The target was the CRISPR-associated protein Cas2 from Spirochaetales.

Target sequence: MFVSIALDPGSEERARELSNLLAQYGFEKIQRGLWESAIVSPATLSRVKRDLDRATDAFDRIRIYQFPLEGTLVLSTLKDKKWRRLVARGGQEKTISVQTTRIVKRK

Starting antibody Fv, numbered sequentially along each chain: VH: QVQLVQSGAEVKKPGASVKVSCKASGYTFTDSSINWVRQAPGQGLEWMGLINAYSGETNYAQKLQGRVTMTTDTSTSTAYMELRSLRSDDTAVYYCARGLKRDYFDYWGQGTLVTVSS VL: DIQMTQSPSSLSASVGDRVTITCKASQNIYMFLGWYQQKPGKAPKRLIYSASSLQSGVPSRFSGSGSGTEFTLTISNLQPEDFATYYCQQKFGKTSTFGQGTKLEIK

All structures and binding outcomes here were computed predictions, not measurements.

## Mutant 1: heavy 102 and light 30

Predicted binding improved after heavy Arg102Lys + light Tyr30Phe. In CDR-H3, the arginine had only grazed target Ser11 and Arg14. The lysine lay against target Asp57 and, despite their like charges, Arg14. It hydrogen-bonded to the backbone of target Arg54 and Thr56, and through its own backbone to Arg14. Nearby, heavy Lys101 gained contact with target Gly10.

In CDR-L1, losing the hydroxyl cost a hydrogen bond to target Asp51, but the ring stayed against target Leu21, Gln24 and Asp51 and also reached Tyr25. Either mutation could have supplied the gain, and both were carried forward.

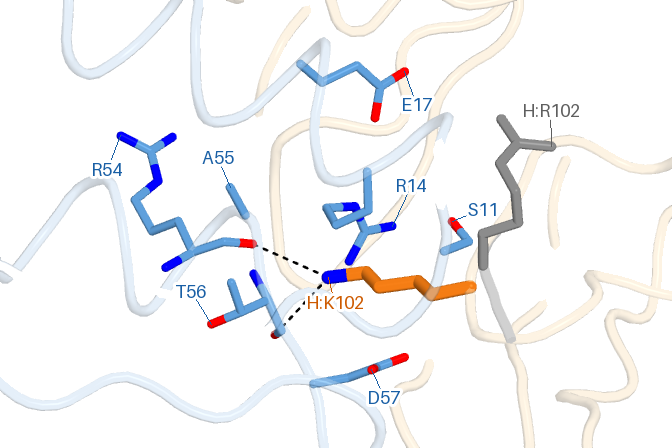
Heavy Arg102Lys, with the old side chain in gray, the new one in orange, and target residues including Arg14, Arg54, Thr56 and Asp57 in blue. Here and below, any dashes link polar atoms that lie close in one sampled model; the discussion ignores those that don't recur across predictions.

## Mutant 2: light 31

Introducing light Met31Ile gave tighter modelled binding. Both side chains rested on Arg16, Glu17 and Asn20 in a target helix. Heavy Lys102 lost its hydrogen bonds to the target backbone, and light Ser67 lost its bond to target Gln24, so the contacts did not explain the gain. The less flexible isoleucine may have cost less to hold in place. The mutation was kept.

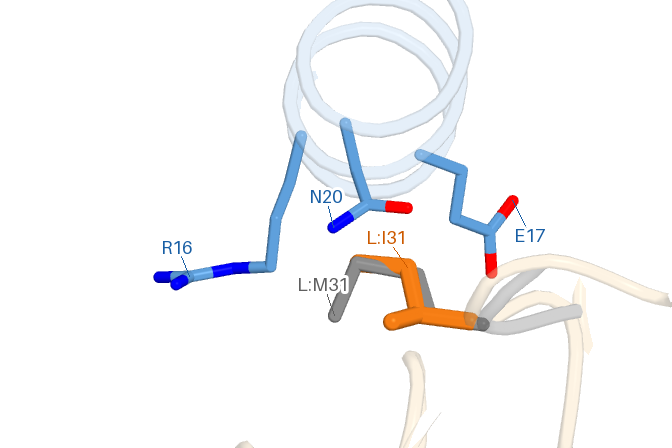
Light Met31Ile beside target Arg16, Glu17 and Asn20.

## Mutant 3: heavy 54

Against the best design so far, heavy Tyr54Phe left predicted affinity about level. Either ring at this CDR-H2 position leaned on target Phe59, suggesting that the hydroxyl contributed little. Tyrosine stayed.

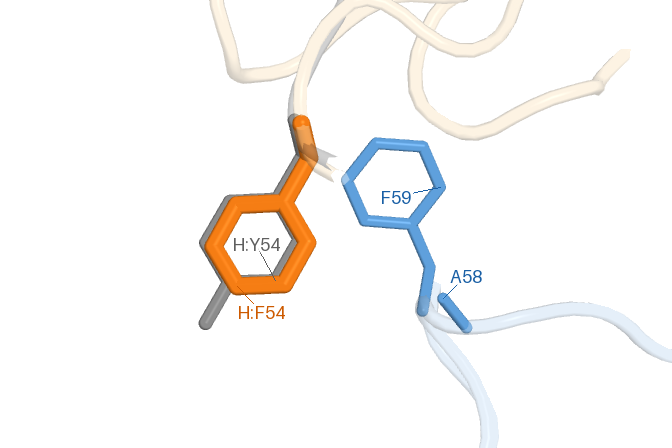
Heavy Tyr54Phe with target Ala58 and Phe59.

## Mutant 4: heavy 103

Heavy Asp103Asn seemed to matter little for computed binding. The neutral amide kept the hydrogen bond to target Ser11 and the contact with Glu13, while removing a like-charge pairing with that glutamate. Elsewhere, heavy Lys102 regained its bond to the target Thr56 backbone and light Phe32 met target Arg14, but light Lys91 brought a positive charge near that arginine. These effects may have cancelled, and aspartate was retained.

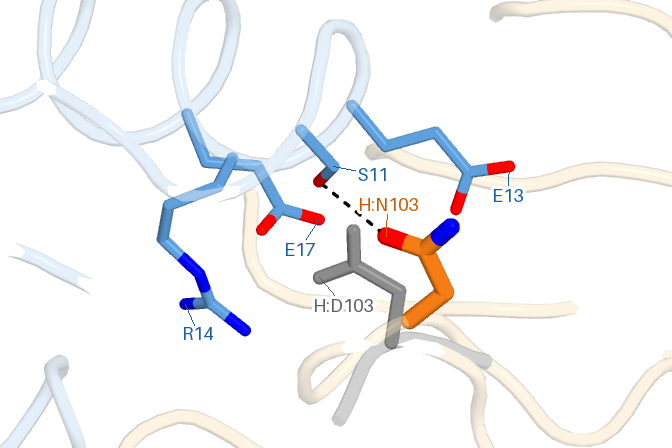
Heavy Asp103Asn among target Ser11, Glu13, Arg14 and Glu17.

## Mutant 5: light 92

Predicted binding weakened after light Phe92Trp. The larger CDR-L3 ring kept the contacts with target Asp51, Arg54 and Ala55 and extended to Leu21, and new hydrogen bonds formed elsewhere. However, light Phe30 lost contact with target Tyr25, and light Gln27 lost its hydrogen bond to target Arg54. The indole may have crowded its neighbors, and it was not adopted.

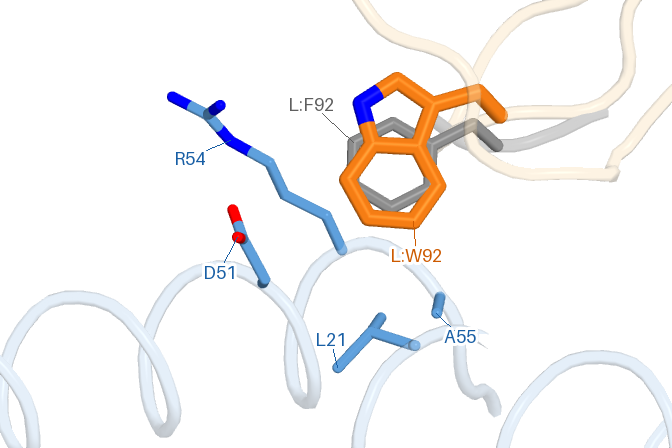
Light Phe92Trp with target Leu21, Asp51, Arg54 and Ala55.

## Mutant 6: light 32 and 92

Introducing light Phe32Asn + light Phe92Ile made modelled binding much looser. Light Phe32 had covered target Glu17 and Ala55, adjoining the patch under light Phe92. The mutant could not be placed reliably on the target and was discarded. Removing both rings probably stripped out central packing, though their separate effects were unknown.

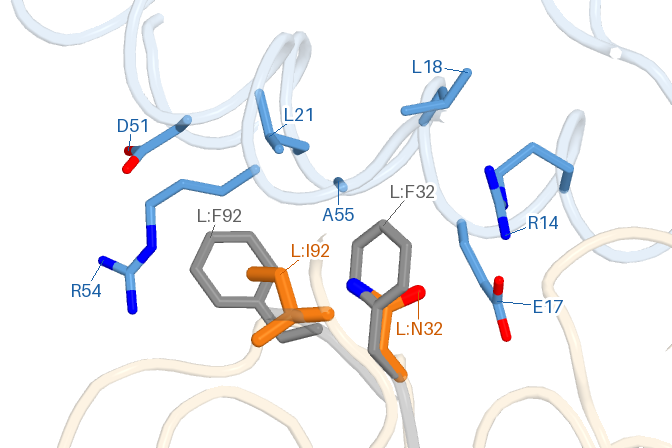
Light Phe32Asn + light Phe92Ile laid onto the earlier design's pose, near target Glu17, Leu21, Asp51, Arg54 and Ala55.

## Mutant 7: heavy 32 and light 92

Relative to the best design so far, heavy Ser32Ile + light Phe92Val sharply lowered predicted affinity. No trustworthy binding arrangement emerged, and neither mutation was kept. Heavy Ser32 had only brushed target Phe59, whereas light Phe92 had lain across target Asp51, Arg54 and Ala55. That made the lost ring the likelier cause, without clearing the isoleucine.

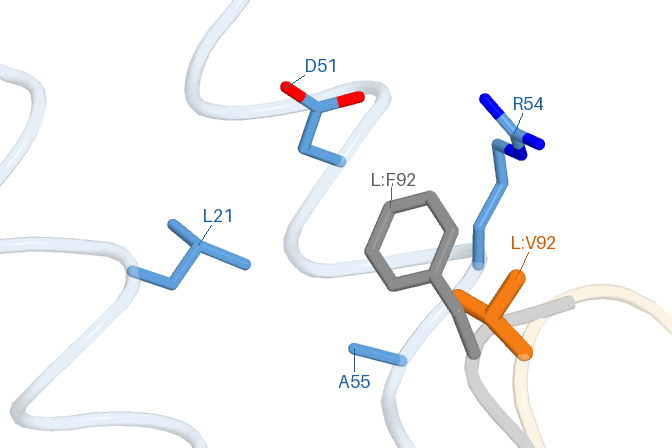
Light Phe92Val beside target Leu21, Asp51, Arg54 and Ala55.

## Mutant 8: heavy 102 and light 93

Heavy Lys102Val + light Gly93Asn hurt computed binding. The lysine had rested on target Arg14, Asp57 and Phe59, but valine only skimmed target Ser11 and Glu13, and heavy Asp103 lost its hydrogen bond to Ser11. Light Asn93 packed and hydrogen-bonded against target Arg54, which glycine had hardly reached. Disturbance of CDR-H3 may have outweighed that addition. The pair was dropped.

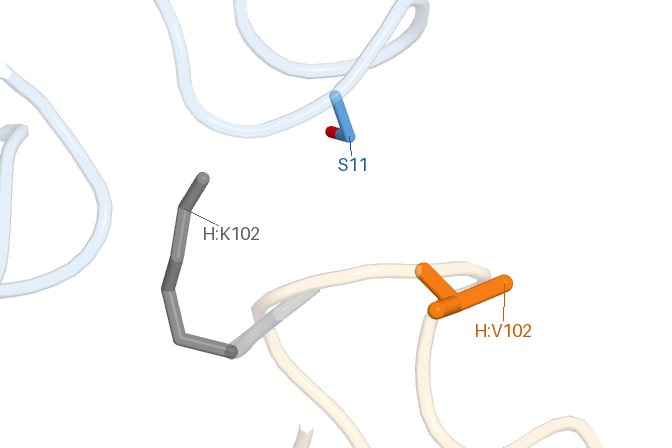
Heavy Lys102Val near target Ser11, with the old binder laid onto the new pose.

## Mutant 9: heavy 33 and 54

Predicted binding fell after heavy Ser33Gly + heavy Tyr54Arg. Glycine gave up the serine's faint contacts with target Asp57 and Phe59, while arginine still lay against Phe59 as tyrosine had. An aromatic partner may have suited that ring better, or glycine may have loosened CDR-H1. Neither went forward.

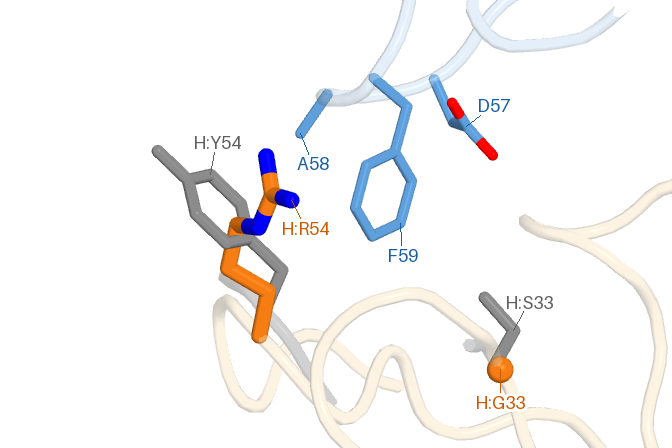
Heavy Ser33Gly + heavy Tyr54Arg with target Asp57, Ala58 and Phe59.

## Mutant 10: heavy 55 and light 92

With heavy Ser55Val + light Phe92Glu, modelled binding was far looser. The complex was too uncertain to show new contacts, and the pair was rejected. Heavy Ser55 had scarcely met target Ala58, so suspicion fell on the glutamate, which removed a ring and could have put negative charge beside target Asp51.

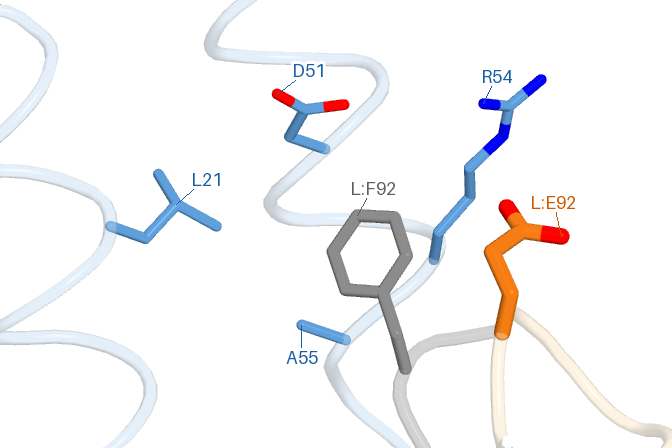
Light Phe92Glu with target Leu21, Asp51, Arg54 and Ala55.

## Mutant 11: heavy 103 and light 93

Compared with the best design so far, heavy Asp103Glu + light Gly93Tyr lowered predicted affinity. Glutamate held no steady contact where aspartate had engaged target Ser11 and Glu13, and heavy Lys102 stopped packing against target Arg14. The tyrosine settled on target Arg54, but light Gln27 lost its hydrogen bond there. Since asparagine had been tolerated at heavy 103, length may have mattered more than charge, although the tyrosine could also have been responsible. Both were set aside.

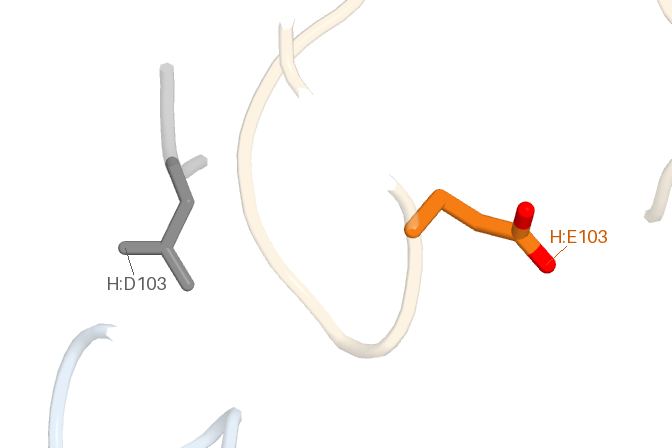
Heavy Asp103Glu, with the old binder laid onto the new pose and no target residue close enough to draw.

## Mutant 12: light 32 and 53

Light Phe32Arg + light Ser53Lys badly hurt computed binding. The mutant had no dependable placement and was not kept. Arginine replaced the ring that had covered target Glu17 and Ala55, and lysine replaced a hydrogen-bond partner of target Arg16. Lost packing and repulsion from that target arginine were both plausible causes.

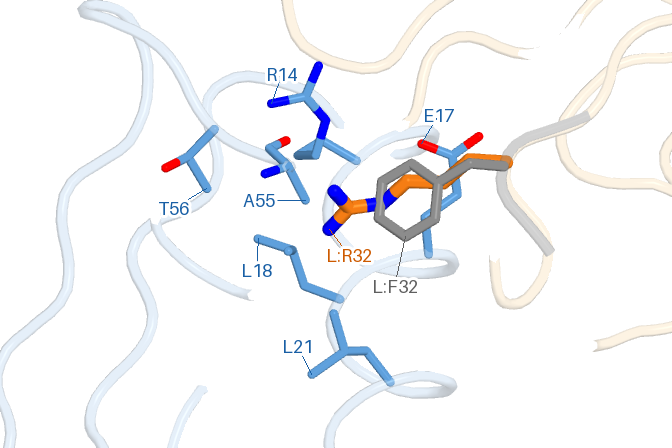
Light Phe32Arg laid onto the earlier design's pose, near target Arg14, Glu17, Leu21 and Ala55.

## Mutant 13: heavy 52 and light 28

Predicted binding dropped steeply after heavy Asn52Trp + light Asn28Leu. Tryptophan kept the contact with target Phe59 and added Asp57, while leucine lost a marginal contact with target Gln24. Light Lys94 also lost its hydrogen bond to the target Thr56 backbone. Extra bulk may have disturbed the fit around this target loop, but the contacts did not fully account for so large a loss. The pair was discarded.

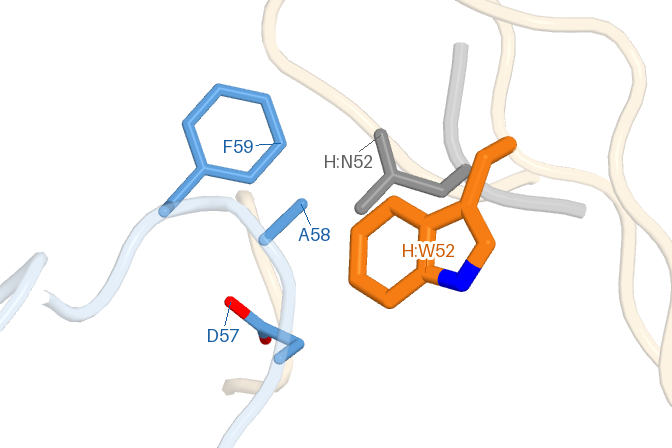
Heavy Asn52Trp beside target Asp57, Ala58 and Phe59.

## Mutant 14: light 94

Introducing light Lys94Asn loosened modelled binding. Lysine had reached from CDR-L3 to hydrogen-bond with the backbone of target Asp53 and Thr56, whereas asparagine merely grazed target Arg54. Those backbone carbonyls apparently favored a long, positively charged donor, and lysine stayed.

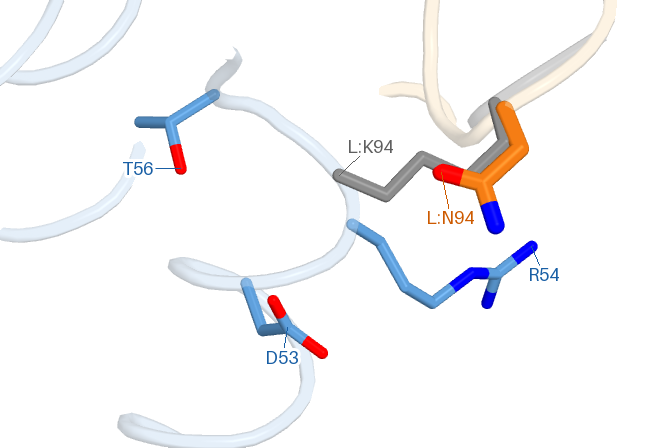
Light Lys94Asn with target Asp53, Arg54 and Thr56.

## Mutant 15: heavy 32 and light 49

Against the best design so far, heavy Ser32Thr + light Tyr49Gln reduced predicted affinity. Threonine, like serine, hardly reached target Phe59. In the light framework, glutamine kept the contact with target Glu13 and added a hydrogen bond to it. Heavy Lys101 gained a bond to the target Gly10 backbone, while heavy Asp103 stopped packing against Glu13. The new bonds may not have repaid the loss of the broad tyrosine ring. Neither mutation was retained.

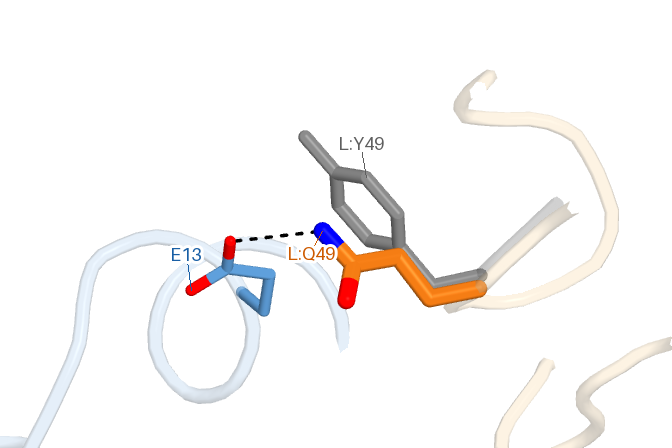
Light Tyr49Gln beside target Glu13.

## Mutant 16: light 50 and 92

Light Ser50Thr + light Phe92Asn severely harmed computed binding. No reliable complex was predicted, and the pair was dropped. Light Ser50 had packed and hydrogen-bonded against target Glu17, where an added methyl might have been awkward. The result also matched every earlier mutant lacking an aromatic ring at light 92.

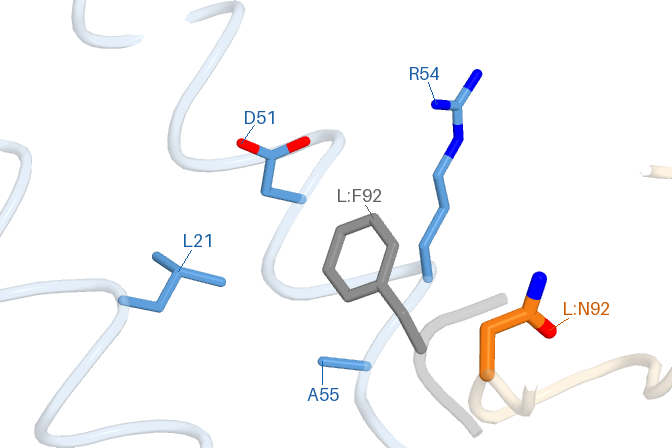
Light Phe92Asn with target Leu21, Asp51, Arg54 and Ala55.

## Mutant 17: heavy 102 and light 53

Predicted binding improved after heavy Lys102Gly + light Ser53Gln. Glycine gave up the lysine's packing against target Arg14, Asp57 and Phe59, but removed a positive charge beside Arg14 and made a backbone hydrogen bond to it. In CDR-L2, glutamine preserved the hydrogen bond to target Arg16 and added packing against it. Light Phe32 also gained contact with target Leu21.

Charge relief alone was an incomplete explanation, because the mutant carrying valine at heavy 102 had fared worse. Glycine may have let the backbone approach target Arg14 more easily, or the glutamine may have supplied the benefit. Both were carried forward.

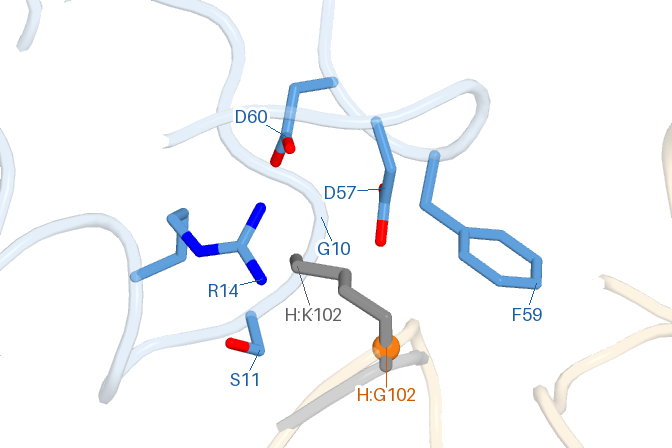
Heavy Lys102Gly among target residues including Ser11, Arg14, Asp57 and Phe59.

## Mutant 18: light 30 and 92

Introducing light Phe30Trp + light Phe92Glu left modelled binding much weaker. The two phenylalanines had covered adjoining patches that met at target Asp51, and without them the binder could not be positioned with confidence. Glutamate at light 92 had already accompanied a large loss, so little could be concluded about the tryptophan. Neither was kept.

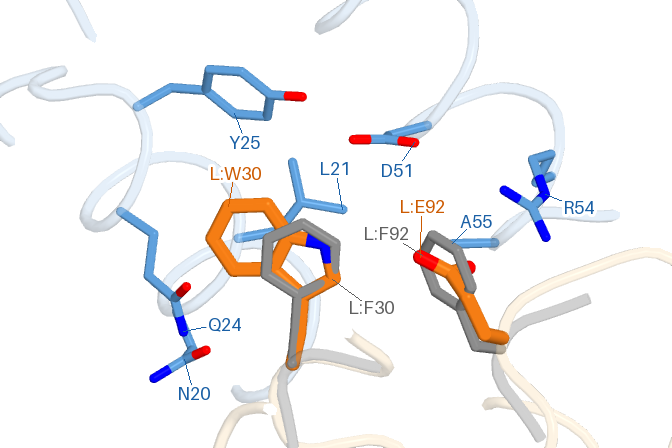
Light Phe30Trp + light Phe92Glu laid onto the earlier design's pose, near target Leu21, Gln24, Tyr25, Asp51, Arg54 and Ala55.

## The resulting design

Mutant 17 was the best design overall, differing from the start by heavy Arg102Gly + light Tyr30Phe + light Met31Ile + light Ser53Gln. It was predicted to bind far better than the starting antibody, and its interface was modelled with confidence.

Final sequence: VH: QVQLVQSGAEVKKPGASVKVSCKASGYTFTDSSINWVRQAPGQGLEWMGLINAYSGETNYAQKLQGRVTMTTDTSTSTAYMELRSLRSDDTAVYYCARGLKGDYFDYWGQGTLVTVSS VL: DIQMTQSPSSLSASVGDRVTITCKASQNIFIFLGWYQQKPGKAPKRLIYSASQLQSGVPSRFSGSGSGTEFTLTISNLQPEDFATYYCQQKFGKTSTFGQGTKLEIK

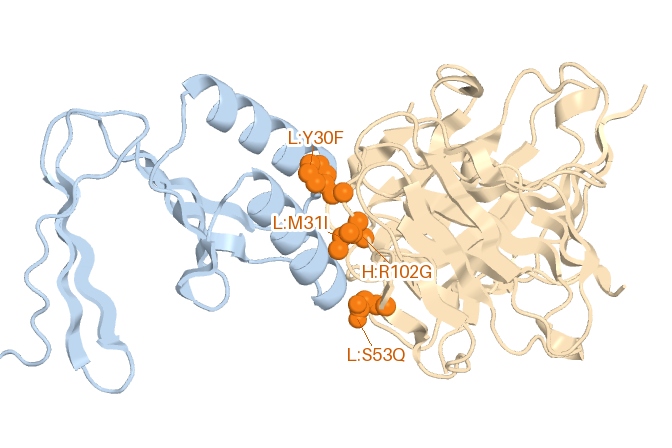
The whole final complex, with the target in pale blue, the binder in pale orange, and side chains that differ from the start as orange spheres.

## What the predictions favored

The predictions favored aromatic packing across the target's helices, with light Phe30, Phe32 and Phe92 together covering target Glu17, Leu21, Gln24, Tyr25, Asp51, Arg54 and Ala55. Phenylalanine at light 92 had the most support: tryptophan alone was worse, and every nonaromatic replacement accompanied a large loss, though always alongside another mutation. Isoleucine at light 31, against target Arg16, Glu17 and Asn20, was the only gain isolated to one mutation.

Around those rings, the models favored polar groups of suitable reach. These were light Lys94 for the backbone of target Asp53 and Thr56, light Gln53 for target Arg16, and aspartate or asparagine at heavy 103 for target Ser11. Heavy Gly102 offered its backbone to target Arg14, although its benefit was never separated from that of light Gln53. Light Ser50 and heavy Tyr104 hydrogen-bonded to target Glu17, light Tyr49 covered target Glu13, and either tyrosine or phenylalanine at heavy 54 served target Phe59.

The predictions argued against replacing light Phe92 or shortening light Lys94. On the weaker evidence of paired mutations, they also disfavored polar or charged replacements for light Phe32, bulk at heavy 52 or light 93, a longer side chain at heavy 103, and positive charge facing target Arg16. Added contacts alone were a poor guide, since several mutants gained them while losing neighboring interactions and predicted affinity.